# Fitting a nanobody to the strand face of a YafQ toxin

This site on a bacterial YafQ family toxin, from a type II toxin-antitoxin system, poses a mixed chemical problem. Its strands carry aromatic and aliphatic side chains among amides and charged groups, so a binder has to cover greasy surface without leaving polar atoms buried and unpaired.

The target: MLNLNWSSKYKKDFKNCIKRNYDLSLIETVINTLRIPEPLPAKYYNHLLQGDYKGCQECHIAPDWLLIYQVFDNELYLIRTGTHSDLFE

The starting nanobody: QVQLVESGGGVVQPGRSLRLSCAASGFTDSFINMGWYRQAPGKQRELVARILIATDELNYADSVKGRFTISRDNSKNTMYLQMNSLKPEDTAVYYCAATVLLPGPDLGRYWGQGTQVTVSS

The structures are computational predictions, and each outcome is calculated from the modelled interface, not measured. Numbering is sequential along each chain and follows no antibody scheme.

## 1. Leucine 107 to serine

With leucine 107 to serine on the binder, predicted affinity falls relative to the starting design. In CDR3, Leu107 lies against the target's Gln70, Phe72 and Tyr77, whereas the serine candidate cannot be placed reliably. A small hydroxyl side chain probably cannot replace leucine's fit against those rings.

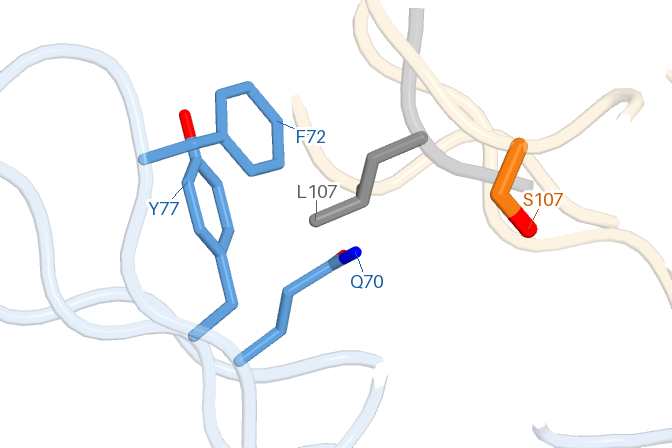
Leucine 107 to serine, with the old side chain gray, the new one orange, and target Gln70, Phe72 and Tyr77 blue. Here and below, any dashes link polar atoms that lie close in one sampled model; the text goes by what most predictions agree on, which may be fewer bonds.

## 2. Threonine 99 to tryptophan

Against the best design so far, threonine 99 to tryptophan loses on predicted affinity. Thr99 in CDR3 rests on the target's Phe72 and Tyr77. With tryptophan the binding geometry is uncertain, perhaps because the indole needs more room than this spot offers.

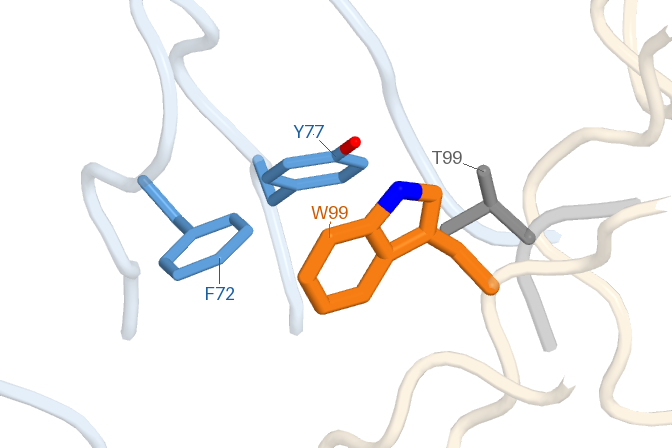
Threonine 99 to tryptophan, beside target Phe72 and Tyr77.

## 3. Leucine 107 to aspartate

For leucine 107 to aspartate, the computed verdict is a loss. No dependable arrangement replaces leucine's packing against target Gln70, Phe72 and Tyr77. Stripping water from a carboxylate is costly, and this largely aromatic patch likely offers little in return.

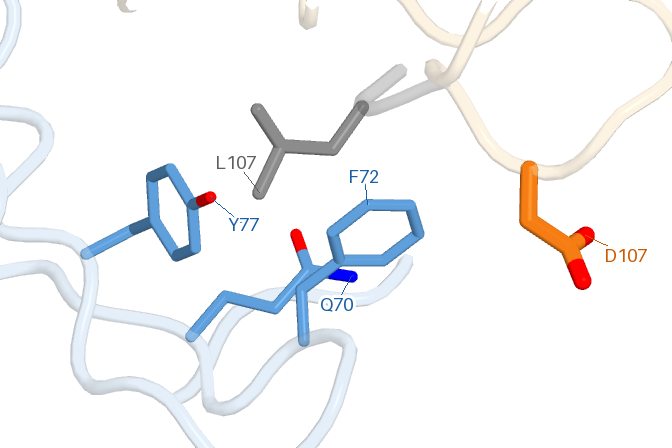
Leucine 107 to aspartate, laid onto the earlier design's pose, with target Gln70, Phe72 and Tyr77.

## 4. Arginine 109 to tyrosine

Changing arginine 109 to tyrosine lowers modelled affinity. Arg109 in CDR3 does two jobs, leaning on the target's Phe72 and forming a salt bridge with the neighbouring loop residue Asp73. The tyrosine candidate's placement is unclear, but even a well-packed ring could not supply that charge pair.

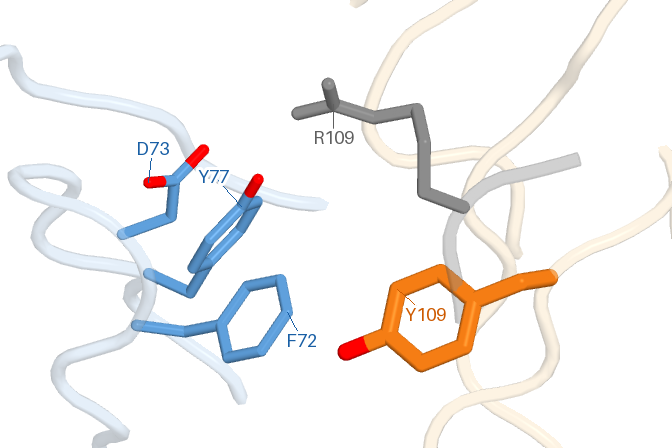
Arginine 109 to tyrosine, near target Phe72, Asp73 and Tyr77.

## 5. Alanine 54 to aspartate

The alanine 54 to aspartate candidate trails the best design so far in predicted affinity. Ala54 in CDR2 makes a backbone hydrogen bond with Lys11, on a target helix. An acid near lysine looks attractive on paper, yet no trustworthy complex emerges. The larger, charged side chain may disturb that close approach.

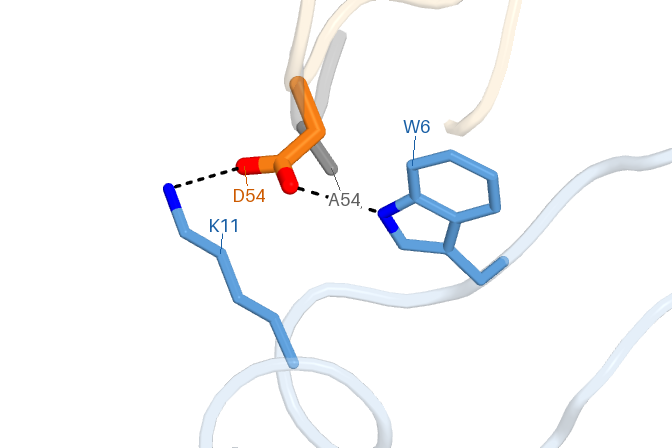
Alanine 54 to aspartate, with target Trp6 and Lys11.

## 6. Arginine 109 to isoleucine

Arginine 109 to isoleucine comes out as a predicted loss. Arginine engages target Phe72 and Asp73, while isoleucine's contacts remain unresolved. Since both an aromatic and an aliphatic replacement fall short, arginine's charge and reach probably matter.

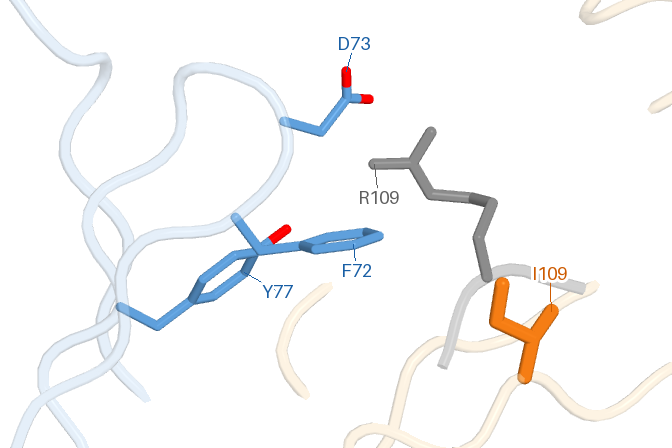
Arginine 109 to isoleucine, alongside target Phe72, Asp73 and Tyr77.

## 7. Leucine 107 to tyrosine

With leucine 107 to tyrosine, expected affinity decreases. The model gives no firm picture of tyrosine in leucine's place against target Gln70, Phe72 and Tyr77. Taken with serine and aspartate, this suggests the position needs both nonpolar character and moderate size.

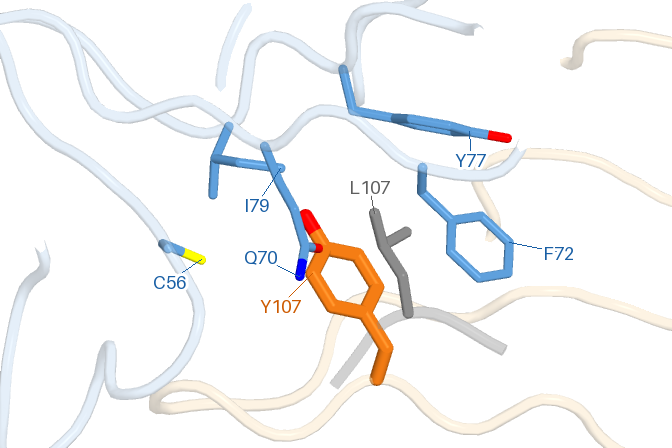
Leucine 107 to tyrosine, among target Cys56, Gln70, Phe72, Tyr77 and Ile79.

## 8. Isoleucine 32 to leucine

Isoleucine 32 to leucine loses to the best design so far on computed affinity. Ile32 in CDR1 nestles against target Asn5, Ser7 and Tyr77, and the leucine candidate has no well-defined binding mode. The two residues are isomers, so the position of the branch is the likely issue.

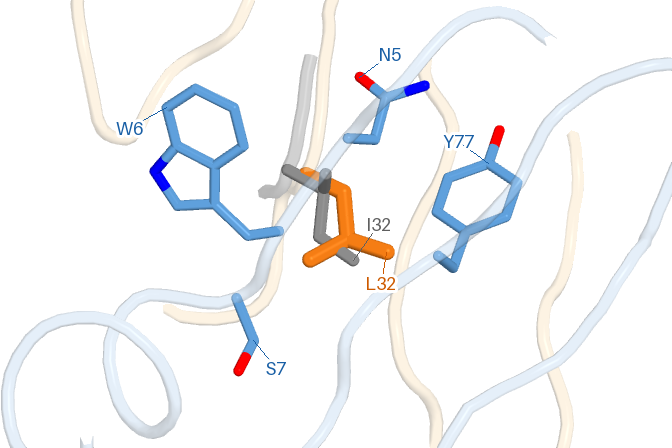
Isoleucine 32 to leucine, beside target Asn5, Trp6, Ser7 and Tyr77.

## 9. Asparagine 33 to serine

The prediction for asparagine 33 to serine is a loss. Asn33 in CDR1 hydrogen-bonds to the target's Asn5 and Tyr77. Serine's contacts cannot be read with confidence, but it is plausibly too short to serve both partners.

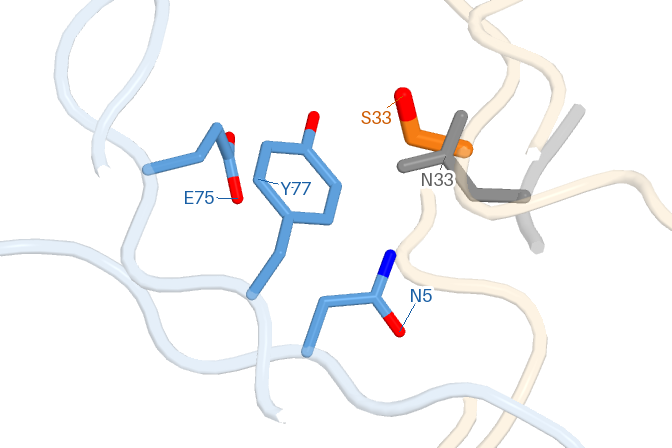
Asparagine 33 to serine, with target Asn5, Glu75 and Tyr77.

## 10. Threonine 99 to valine

Changing threonine 99 to valine raises predicted affinity, making this the best design so far. Val99 sits against target Phe72 and Tyr77 just as threonine does. It keeps nearly the same shape while trading a hydroxyl for a methyl, which probably suits the rings without adding tryptophan's bulk.

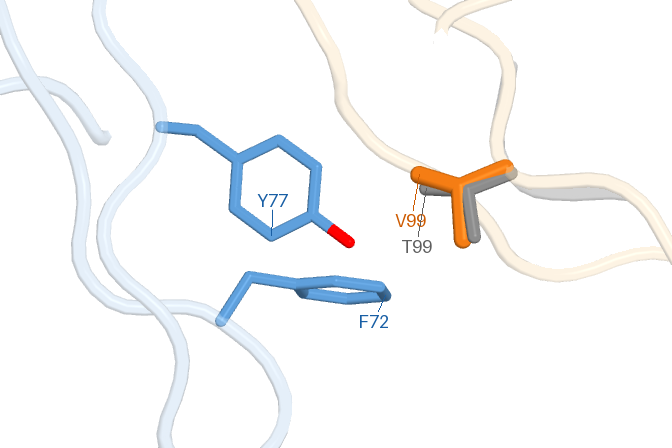
Threonine 99 to valine, against target Phe72 and Tyr77.

## 11. Asparagine 33 to leucine

Against the best design so far, now carrying Val99, asparagine 33 to leucine loses heavily on predicted affinity. The complex becomes uncertain, and leucine's side chain cannot make asparagine's hydrogen bonds to target Asn5 and Tyr77. Together with serine, this points to a need for both polarity and reach.

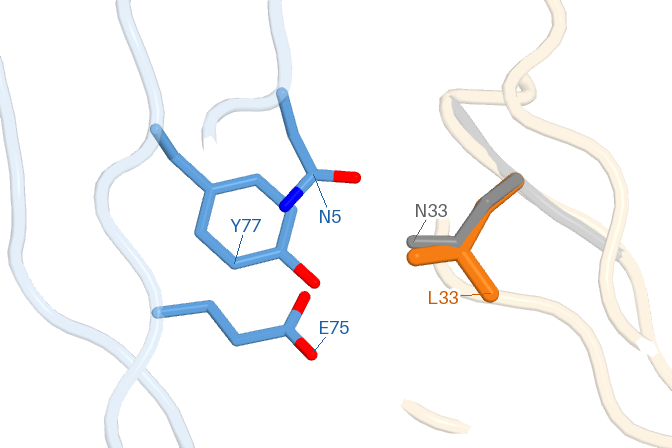
Asparagine 33 to leucine, superimposed on the earlier design's pose, with target Asn5, Glu75 and Tyr77.

## 12. Arginine 50 to tyrosine

For arginine 50 to tyrosine, the modelled verdict is a loss. Arg50 in CDR2 hydrogen-bonds to target Asn5 and forms a salt bridge with target Glu75. The tyrosine candidate finds no convincing orientation, and a rigid, neutral ring seems a poor substitute for a flexible cation.

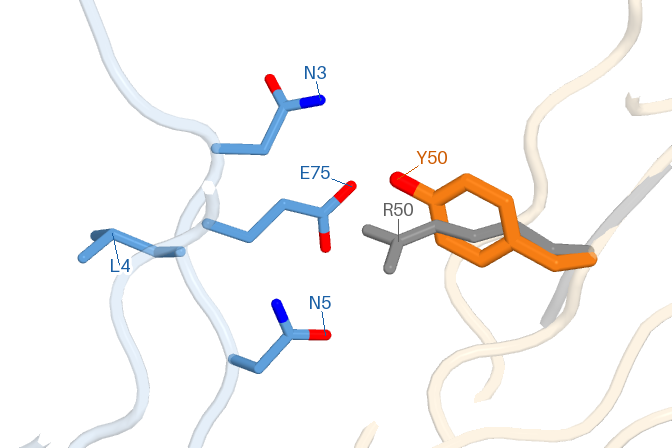
Arginine 50 to tyrosine, overlaid on the earlier design's pose, with target Asn3, Leu4, Asn5 and Glu75.

## 13. Glycine 104 to alanine

With glycine 104 to alanine, predicted affinity roughly matches the best design so far. Either residue at this CDR3 position only skims the target loop at Gly51, Asp52 and Lys54, so the added methyl apparently has little to do. Gly104 stays.

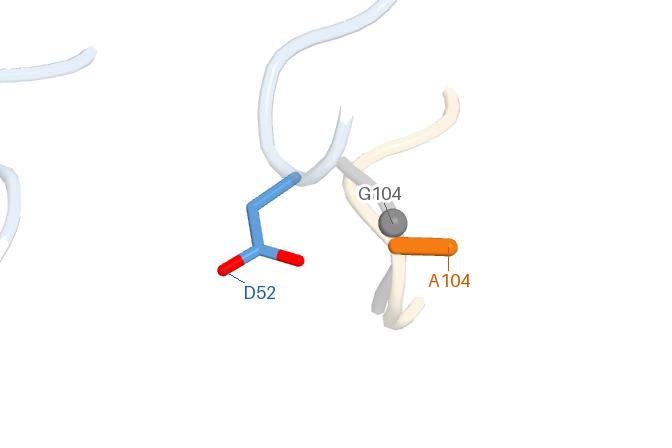
Glycine 104 to alanine, near target Asp52.

## 14. Glycine 108 to arginine

The glycine 108 to arginine candidate wins by a wide margin on computed affinity and becomes the best design so far. This CDR3 position merely grazes target Phe72 before and after, so the contacts do not explain the gain. A less flexible loop or longer-range electrostatics could contribute, but both are conjecture.

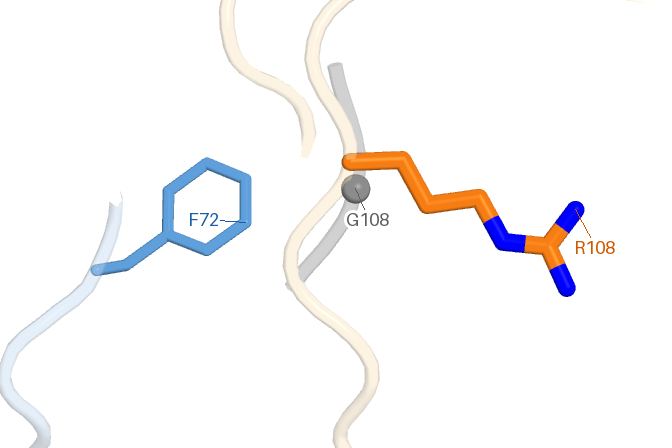
Glycine 108 to arginine, near target Phe72.

## 15. Leucine 52 to valine

Leucine 52 to valine is a predicted gain, and it is carried forward with Val99 and Arg108. In the preceding design, Leu52 of CDR2 brushes target Leu4 and Asn5. Valine keeps those light contacts and adds another with target Trp6. The shorter side chain may let the loop settle better, though such faint contacts are thin evidence.

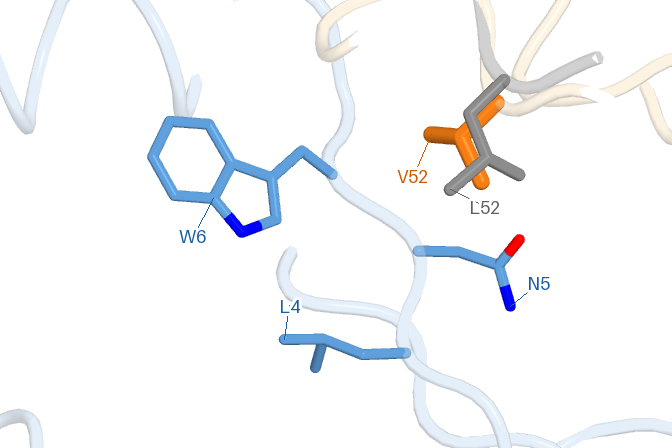
Leucine 52 to valine, alongside target Leu4, Asn5 and Trp6.

## 16. Proline 105 to alanine

Changing proline 105 to alanine leaves expected affinity about level. Pro105 in CDR3 rests against target Tyr53. Alanine retains that contact and adds a backbone-to-backbone hydrogen bond with target Asp52 and a backbone hydrogen bond to target Gln70. Losing proline's rigidity may offset the new bonds, and Pro105 is kept.

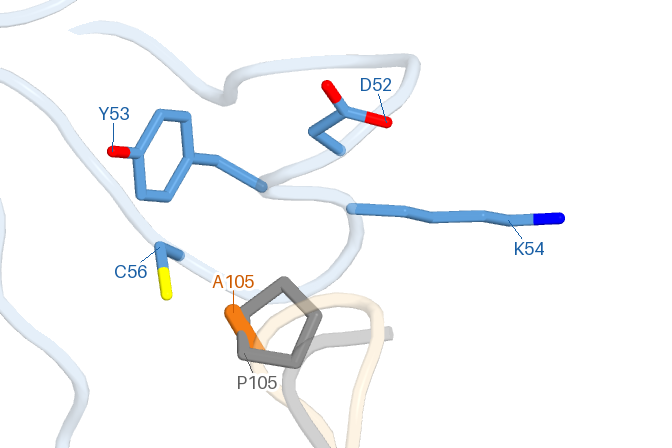
Proline 105 to alanine, with target Asp52, Tyr53, Lys54 and Cys56.

## 17. Arginine 50 to leucine

Against the best design so far, arginine 50 to leucine loses on predicted affinity. The hydrogen bond to target Asn5 and the salt bridge with target Glu75 dwindle to glancing contacts. As with tyrosine, the likely cost is the missing guanidinium group, which supplies both charge and hydrogen-bond donors.

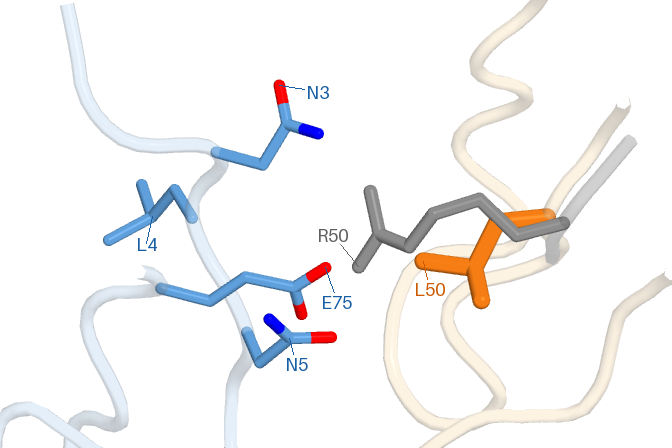
Arginine 50 to leucine, beside target Asn3, Leu4, Asn5 and Glu75.

## What this target wants from a binder

The highest-ranked design combines threonine 99 to valine, glycine 108 to arginine and leucine 52 to valine. Its predicted binding is far better than the start's, and its interface is modelled with confidence.

Its sequence: QVQLVESGGGVVQPGRSLRLSCAASGFTDSFINMGWYRQAPGKQRELVARIVIATDELNYADSVKGRFTISRDNSKNTMYLQMNSLKPEDTAVYYCAAVVLLPGPDLRRYWGQGTQVTVSS

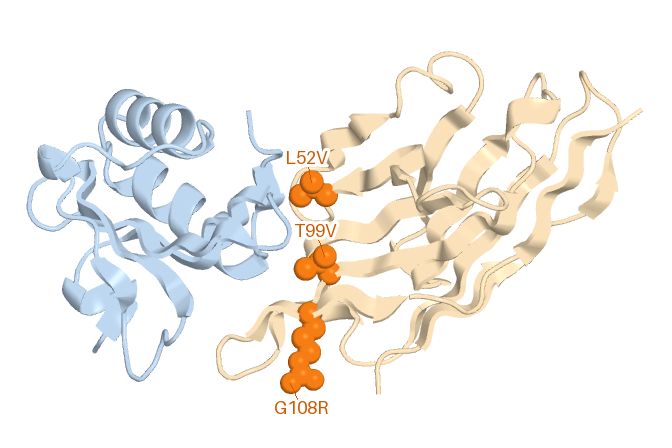
The whole final complex, with the target pale blue, the binder pale orange, and side chains that differ from the start as orange spheres.

Over the target's Phe72 and Tyr77, the predictions favor aliphatic side chains of fitting size: valine at binder position 99 and leucine at 107. Around that patch they favor specific polar partners, with binder Asn33 bonding to target Asn5 and Tyr77, and binder Arg50 and Arg109 pairing with target Glu75 and Asp73 respectively.

They also prefer the binder's Ile32, Val52, Ala54 and Arg108, the last for reasons the contacts leave open. Binder positions 104 and 105 tolerate alanine, while Thr55 and Leu101 provide packing that no candidate tests. On this computed evidence, avoid large rings at 99 or 107, polar replacements at 107, an acid at 54, and removal of the amide at 33 or the positive charge at 50 or 109.